# Designing a minibinder against ribosomal protein bL9

The target is large ribosomal subunit protein bL9 from Hamiltonella defensa subsp. Acyrthosiphon pisum.

Target sequence: MEVILLDEIENFGQLGDKVKVKRGFARNFLLPKGKAVLATKKNMAYFDERRSELESKAAKAIEEAKARARAINELASLTIASKAGSEGRLFGSIGTRDIAKSLSDAGIPVMKNEVRLLNGFLRTLGEHEVHFKIYNGVFAQLKVIIISED

Starting binder sequence: PSKAEKILGIEEEALVNLLKQYSIDFIYENLKELERFLKIKYKFGVISKREYRKAMRLVRRLMRDAEKMKKMSEEERKKKRKELMRRVRKFFRQ

Predicted starting complex, target first:
Amino acid sequence: MEVILLDEIENFGQLGDKVKVKRGFARNFLLPKGKAVLATKKNMAYFDERRSELESKAAKAIEEAKARARAINELASLTIASKAGSEGRLFGSIGTRDIAKSLSDAGIPVMKNEVRLLNGFLRTLGEHEVHFKIYNGVFAQLKVIIISED
Amino acid sequence: PSKAEKILGIEEEALVNLLKQYSIDFIYENLKELERFLKIKYKFGVISKREYRKAMRLVRRLMRDAEKMKKMSEEERKKKRKELMRRVRKFFRQ
């Protein structure tokens, strides 16, 4: 069964893509949830007429994600002040929300779900490497430096 | 987008850059995600059995080698990353 995607579905395709799927997936998920329409002659003609617009919109979303990732990658470091004990251990921790907020405050909009802390929250002073997944296939990494608030 | 990009769900240059510049743990996390979506695409008929087998063979090879890299010296890791990048480019040329 062929359908035309109405939304960016992670790793399946982009808005306006014609894809072949199993009938059960289309009938039970894509079509009822409004994620796709049947690839009928009418729907194909409609999307062929709008193909340039849909491709441009998808390309803009990807390029905007790449620009944000580039800004993160080009930032030498991000400094966050936090309260710490005498041995360099934080009294609390620095999580994805804290990193996203700090980056957004510095002018690079980042959501907490785009931040990847592979070893859990940050709990010590010093340098930490933080990874980002801004969009599928769009990655960044950044040196986050935690300094004593005192 | 190439046929291989649609099957894997990632651009060639993005996957090559991931292997070239990112930590082993981050590479592995993203490869696991690609594996998961290949299984879903095959389950729902988005890709054929042949396409699934070829793509999954690549992804699982990359995952195994990423785990081996954890125990390698830095010089060995640098050589291995180049090998994995070549495997990715070969897959995309098919």
């Amino acid at each position: 069964m062929e359908v035309i995607l109405l939304d960016e579905i992670e790793n399946f395709g982009q808005l306006g893509d014609k894809v072949k799927v199993k009938r059960g997936f289309a009938r039970n998920f894509l079509l009822p949830k409004g994620k796709a329409v049947l690839a009928t002659k009418k729907n194909m003609a409609y999307f062929d007429e709008r193909r340039s617009e849909l491709e441009s919109k998808a390309a803009k979303a990807i390029e905007e994600a790449k620009a944000r990732a580039r800004a993160i990658n080009e930032l030498a470091s991000l400094t966050i002040a936090s309260k710490a004990g005498s041995e360099g251990r934080l009294f609390g921790s620095i999580g994805t929300r804290d990193i996203a907020k700090s980056l957004s405050d510095a002018g690079i909009p980042v959501m907490k779900n785009e931040v990847r802390l592979l070893n859990g929250f940050l709990r010590t002073l010093g340098e930490h490497e933080v990874h980002f997944k801004i969009y599928n296939g769009v990655f960044a990494q950044l040196k986050v430096i935690i300094i004593s608030e005192d | 987008p190439s046929k291989a990009e649609k099957i894997l769900g990632i651009e060639e240059e993005a996957l090559v850059n991931l292997l070239k510049q990112y930590s082993i743990d981050f590479i592995y996390e993203n490869l696991k995600e690609l594996e998961r979506f290949l299984k879903i695409k095959y389950k729902f008929g988005v890709i054929s059995k042949r396409e699934y087998r070829k793509a999954m063979r690549l992804v699982r090879r990359l995952m195994r080698d990423a785990e081996k890299m954890k125990k390698m010296s830095e010089e060995e890791r640098k050589k291995k990353r180049k090998e994995l990048m070549r495997r990715v480019r070969k897959f995309f040329r098919q």

Every structure and change in binding described here is computed by a model, and none is measured.

## Step 1. L18W

What happens when L18, in the binder's second helix, becomes tryptophan?

Prediction: Affinity decreases sharply, and the starting design remains the running best. L18 rests against the target's F139, a natural pairing of hydrophobic side chains. With W18 the model cannot place the binder reliably, which suggests that the broad indole ring does not fit where leucine does.

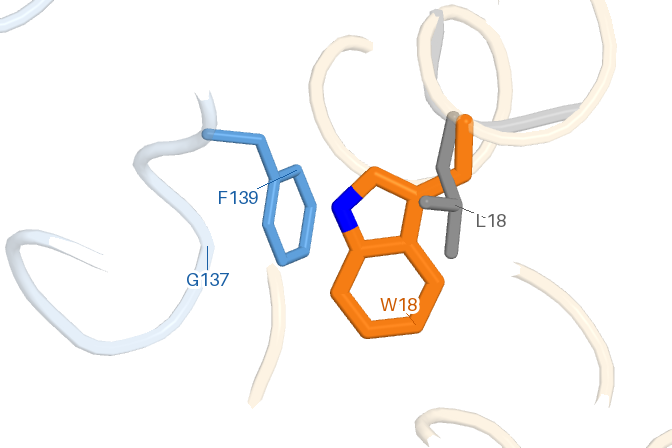
L18W near target G137 and F139, with the variant laid onto the earlier pose, the old side chain gray, the new one orange and target residues blue. Only one of the repeated predictions is pictured each time, with dashes for its possible hydrogen bonds; the discussion ignores those that don't recur across predictions.

## Step 2. I40M and F44P

How does the binder's third helix respond to I40M and F44P?

Prediction: The pair is tolerated, with no gain, and is not kept. I40 lies against target F12, while F44 meets target F25 and forms a backbone-to-backbone hydrogen bond with target K22. M40 only grazes the target's N11 and F12, and P44, which has no backbone NH, only brushes its K20. These thinner contacts do not explain the unchanged outcome.

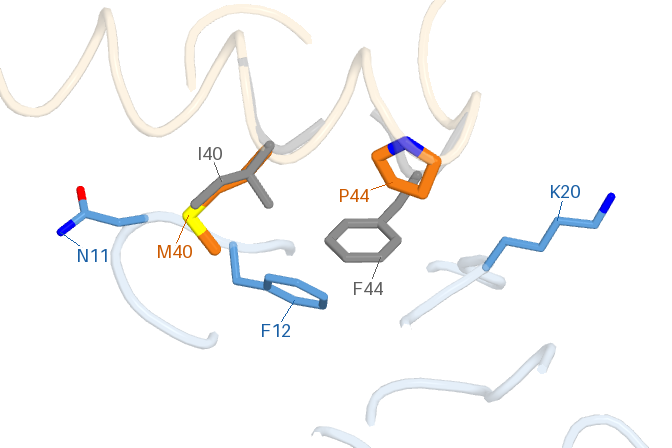
F44P and I40M near target N11, F12 and K20, with the old binder laid onto the new pose.

## Step 3. N30I

What does isoleucine do in place of N30, in the binder's third helix?

Prediction: Affinity increases, and this variant becomes the running best. N30 hydrogen-bonds to target K133 and touches target F139. I30 gives up the hydrogen bond but stays against F139, where a nonpolar side chain is probably the better match. Nearby, binder E29 and E33 gain salt bridges to target R116, and E29 also settles against target L118, so the benefit may be partly indirect.

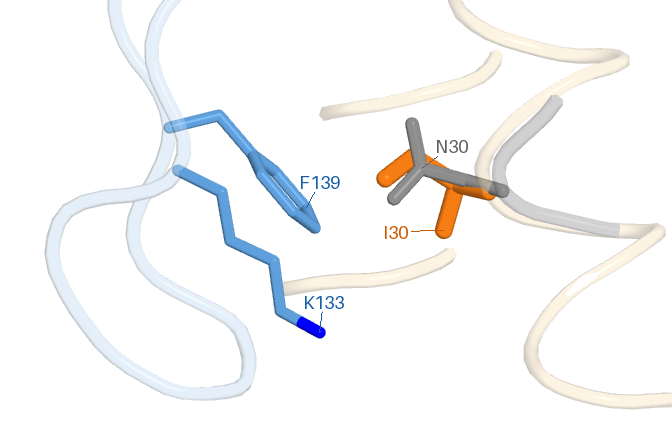
N30I with target K133 and F139.

## Step 4. L84M

Does L84M, in the binder's fifth helix, affect binding?

Prediction: Affinity is essentially unchanged, so L84 stays. Neither leucine nor methionine makes lasting contact with the target here. Elsewhere, binder K41 loses its packing against target F12, at no evident cost.

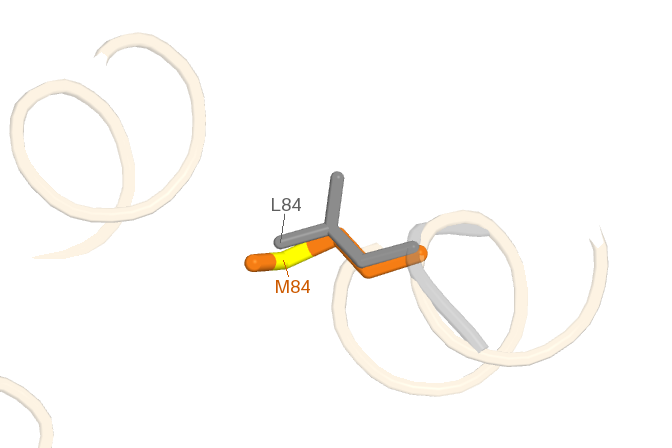
L84M, with no target residue close enough to draw.

## Step 5. I10R, F26H, F37L and Y42M

What follows from combining I10R in a binder loop with F26H, F37L and Y42M in the third helix?

Prediction: The combination is severely damaging and is dropped. In the running best, I10 covers target G137 and F139, and F26 nestles among target R116, L118, H131 and F139. F37 meets the target's E10 and N11, while Y42 skims its K22. The variant has no dependable bound structure. Putting charged or polar groups at positions 10 and 26 plausibly spoils the packing around F139, though no mutation is isolated.

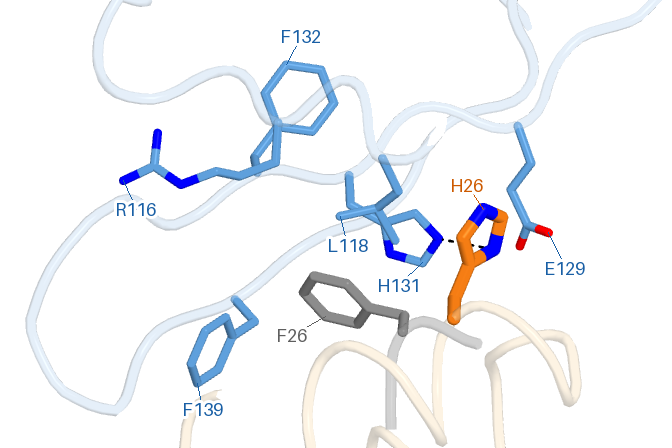
F26H with target residues including R116, L118, H131 and F139.

## Step 6. A14G and F37G

What is the effect of two glycines, A14G in the binder's second helix and F37G in its third?

Prediction: The pair is advantageous and joins N30I in the running best. A14 packs against target G137, and F37 against target E10 and N11, whereas the glycines make only glancing contact. Binder F44 now reaches target F12, while binder K41 loses both its contact with F12 and its hydrogen bond to the backbone of target N11. Removing bulk may let the helices settle differently, but the contacts offer no clear explanation.

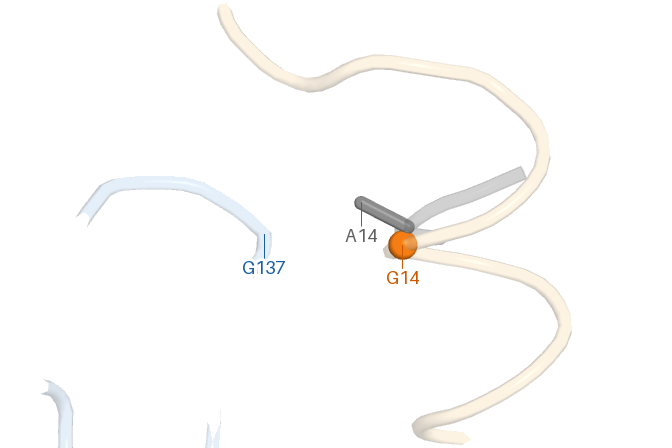
A14G beside target G137.

## Step 7. I40Q and K41E

How do I40Q and K41E, neighbors in the binder's third helix, change the interface?

Prediction: Affinity decreases, and neither mutation is kept. Q40 has only a faint contact with target F12, which I40 packs against. E41 still touches target N11 but lacks the hydrogen bond K41 makes to it. The cost could come from a polar amide beside an aromatic ring, from the charge reversal, or from both.

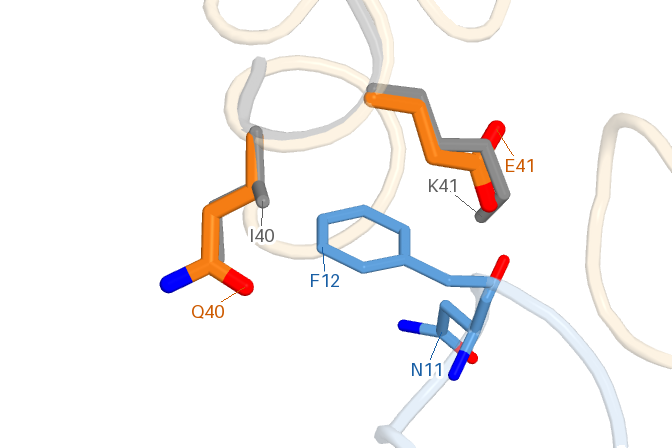
K41E and I40Q with target N11 and F12.

## Step 8. A66L

Does it matter if A66, in the binder's fourth helix, becomes leucine?

Prediction: The mutation is tolerated but brings no benefit, and the running best stands. Neither side chain engages the target consistently, so the added hydrophobic surface has no partner across the interface.

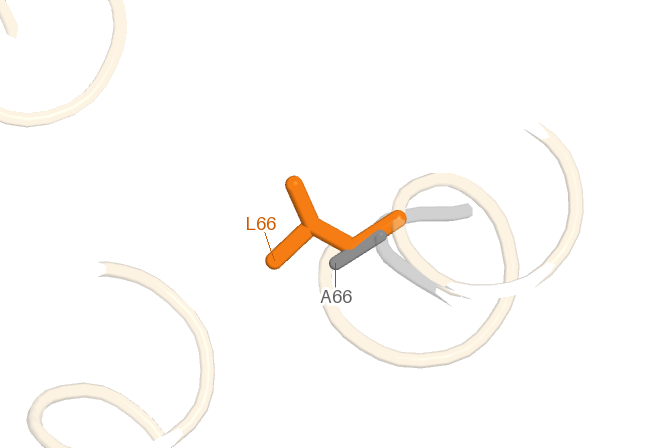
A66L, with no target residue within drawing range.

## Step 9. F26N and E33Q

What happens with two amides, F26N and E33Q, in the binder's third helix?

Prediction: Affinity falls steeply, so F26 and E33 stay. F26 fills the space among target R116, L118, H131 and F139, and E33 forms salt bridges with target R116 and K133. No trustworthy arrangement of the complex emerges for the variant. Asparagine probably cannot replace the ring's packing, and neutral glutamine cannot form salt bridges, but the two effects are not separated.

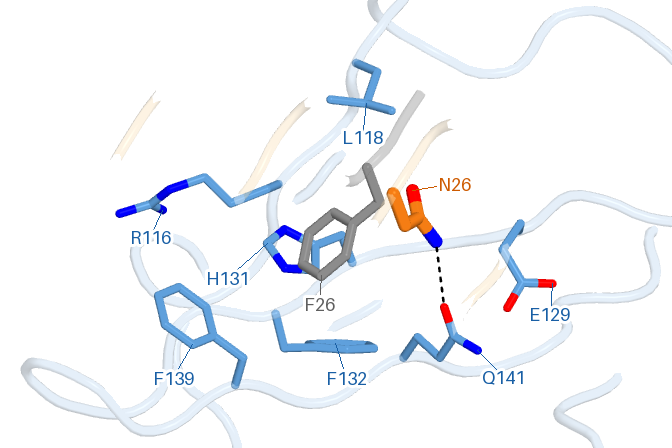
F26N with target residues including R116, L118, H131 and F139.

## Step 10. K6R

What does K6R do in the binder's first helix?

Prediction: Affinity holds about level, and the mutation is not adopted. The swap preserves the positive charge at a position where neither residue has a stable target contact.

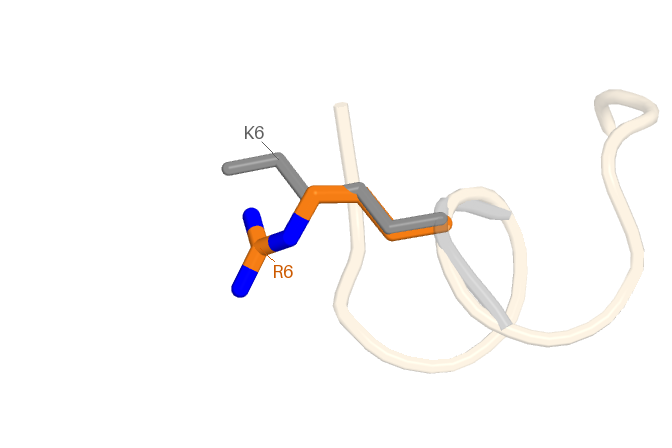
K6R, with no target residue near enough to show.

## Step 11. Q21G, I40M, K43D and F44A

How does the binder fare with Q21G in its second helix and I40M, K43D and F44A in its third?

Prediction: Affinity increases, and all four mutations enter the running best. G21 keeps the backbone hydrogen bond to target Q141, which needs no side chain, and M40 takes over the packing on target F12. A44, like F44, touches target F12 and F25 and bonds backbone to backbone with target K22. D43 loses the backbone hydrogen bond that K43 makes to K22, and binder E33 sits near the like-charged target E10.

The contacts do not account for the gain, and no single mutation can be credited. They do suggest that position 44 can do its job without a large ring.

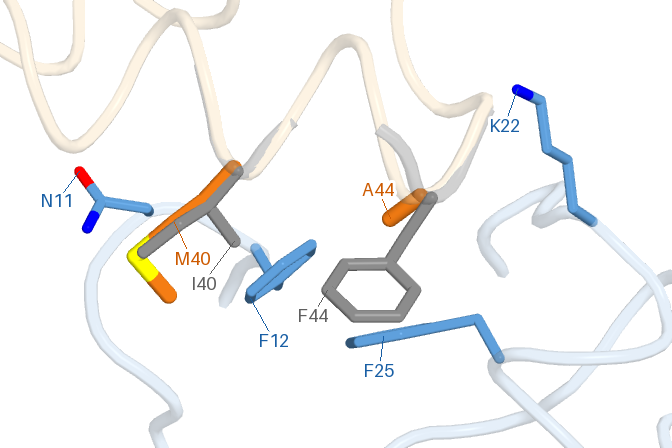
F44A and I40M with target N11, F12, K22 and F25.

## Step 12. S23W

What happens when S23, in the loop before the binder's third helix, becomes tryptophan?

Prediction: S23W is damaging and is set aside. The serine hydroxyl can hydrogen-bond to target H131, as it appears to do here. W23 instead lies against target E129 and H131, and this packing apparently does not make up for the lost polar contact.

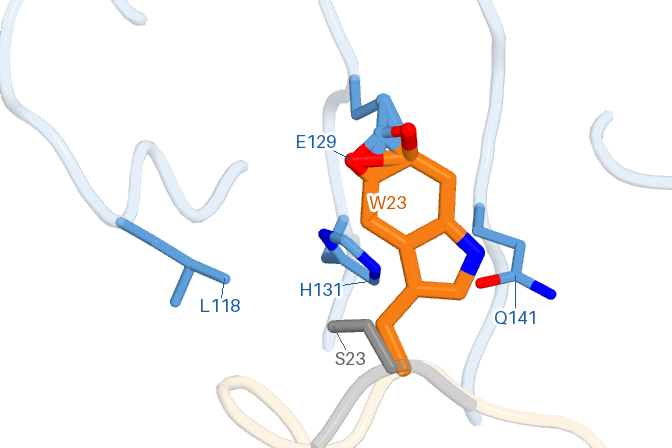
S23W with target L118, E129, H131 and Q141.

## Step 13. E11T and I30F

What comes of pairing E11T, in a binder loop, with I30F in the third helix?

Prediction: Affinity decreases, leaving the running best as it is. T11 loses the salt bridge from E11 to target K66, although binder E13 picks up that lysine and binder G9 gains a backbone hydrogen bond to target N136. F30 keeps the contact with target F139 and extends to target K133, while binder E33 loses its salt bridge to target R116. The ring may crowd this charged cluster, but E11T could also be responsible.

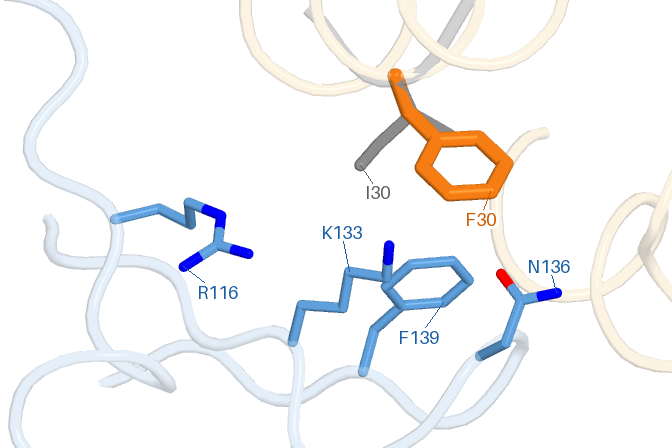
I30F with target R116, K133, N136 and F139.

## Step 14. I10S, S23T, F26W and K41R

How do the binder loop mutations I10S and S23T combine with F26W and K41R in the third helix?

Prediction: Together they cause a large decrease in affinity and are discarded. S10 loses the hold that I10 has on target G137 and F139, and binder Y22 loses its hydrogen bond to the backbone of target A140. The other mutations add contacts. T23 packs on target H131 while keeping its hydrogen bond, and W26 spreads onto target F132 and K133. R41 reaches target F12 and bonds to the backbone of target N11.

More contact need not mean a better fit. Losing the isoleucine or crowding the site at position 26 could each explain the result.

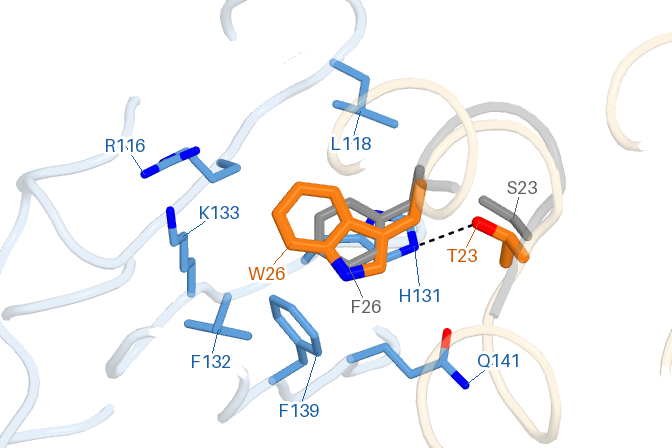
F26W and S23T with target residues including R116, L118, H131, K133 and F139.

## Step 15. Y22N

What changes when Y22, in the loop after the binder's second helix, becomes asparagine?

Prediction: Affinity decreases, so the tyrosine is retained. Y22 lies along the target strand at F139, A140 and Q141 and hydrogen-bonds to the backbone of F139 and A140. N22 only brushes the target's H131, F139 and Q141. Asparagine can form hydrogen bonds too, but it seems too short to make these, and it has no ring to pack.

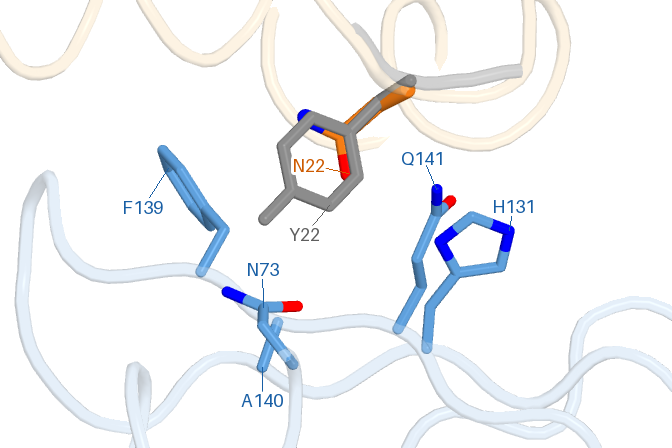
Y22N with target residues including H131, F139, A140 and Q141.

## Step 16. Y42F

What is the effect of Y42F in the binder's third helix?

Prediction: The mutation is neutral and is not carried forward. Both rings make only a fleeting contact with target K22, so the tyrosine hydroxyl appears to contribute little.

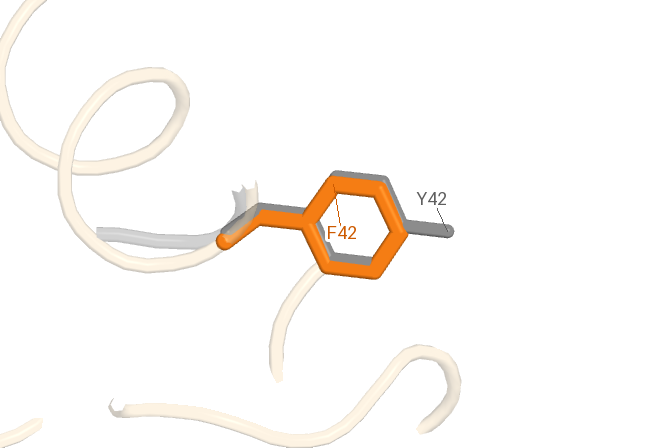
Y42F, with no target residue close enough to appear.

## Step 17. G9T, G14L, M40W and V46S

How does the binder respond to G9T and V46S in its loops, G14L in the second helix and M40W in the third?

Prediction: This set is strongly damaging, and the running best is unchanged. G9 grazes target N136, whereas T9 meets target N11. L14 presses on target G137, which G14 hardly reaches. W40 extends from target F12 to F25, and S46 puts a polar group against F12 in place of valine. Binder K41 loses contact with target N11. Added bulk may shift the binder out of its fit, though the cause cannot be assigned to one position.

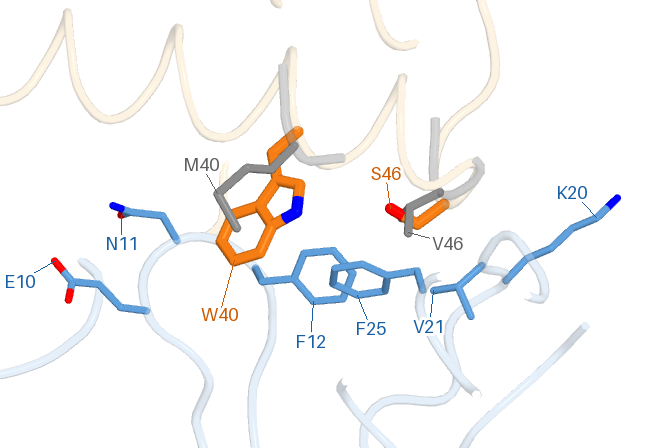
M40W and V46S with target residues including N11, F12 and F25.

## Step 18. I30N, M40L, D43K and A44Y

What results from I30N, M40L, D43K and A44Y, all in the binder's third helix?

Prediction: Affinity decreases, and the variant is not kept. N30 still touches target F139, but binder E33 loses its salt bridge to target R116 and also leaves the like-charged target E10. L40 only skims target N11 and F12, loosening the packing M40 has on F12. K43 restores a backbone hydrogen bond to target K22, and Y44 makes the same contacts as A44. Step 3 points to the return of asparagine as a likely contributor, although the other mutations may share the cost.

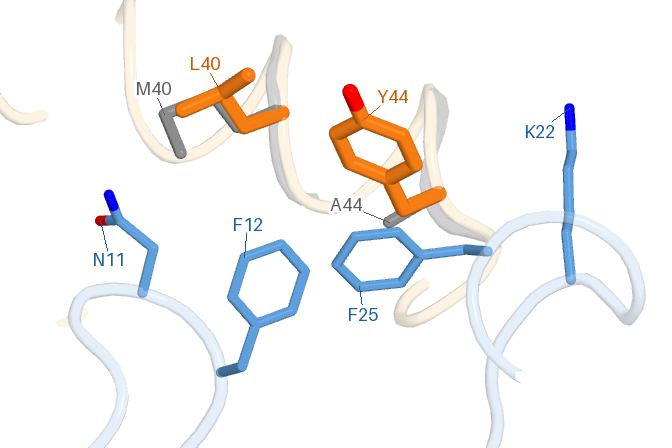
A44Y and M40L with target N11, F12, K22 and F25.

## The final design

The best design overall comes from step 11 and carries A14G, Q21G, N30I, F37G, I40M, K43D and F44A. Its predicted affinity is much higher than that of the starting binder, and its interface is modelled with confidence.

Final binder sequence: PSKAEKILGIEEEGLVNLLKGYSIDFIYEILKELERGLKMKYDAGVISKREYRKAMRLVRRLMRDAEKMKKMSEEERKKKRKELMRRVRKFFRQ

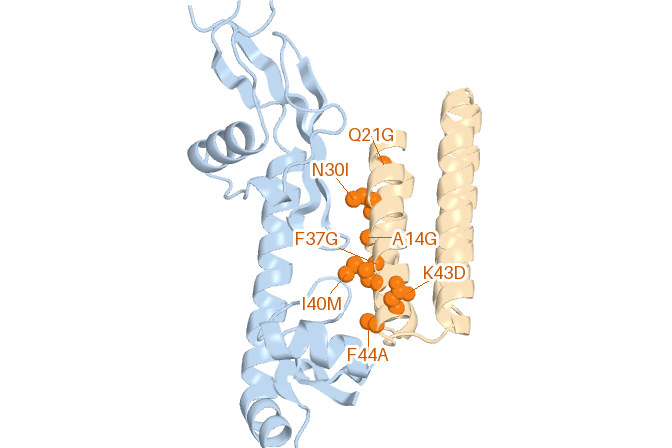
The final complex, with the target pale blue, the binder pale orange and side chains that differ from the start as orange spheres.

## What this target wants from a binder

The predictions favor a well-fitted hydrophobic cover for target F139, supplied by binder I10, L18, Y22, F26 and I30. Single mutations support leucine over tryptophan at 18, tyrosine over asparagine at 22 and isoleucine over asparagine at 30. The case for I10 and F26 is less direct, since they change only alongside other residues, but every such variant has much lower predicted affinity.

Around this core, the models favor a small hydrogen-bonding side chain at binder position 23 for target H131. They also retain acidic binder residues facing basic target ones: E11 with K66, E29 with R116, and E33 with R116 and K133.

At the second patch, around target F12 and F25, the favored design uses modest nonpolar side chains, binder M40, A44 and V46, with K41 beside target N11. Binder positions 21 and 44 form hydrogen bonds through their backbones, and small residues suffice there, as they do at 14 and 37.

The predictions argue against tryptophan at binder positions 18 and 23 and, more tentatively, against polar replacements at 10, 26 and 40 or extra bulk at 14, 26 and 40. The mutations tried at 6, 42, 66 and 84, which have little or no target contact, offer no predicted gain.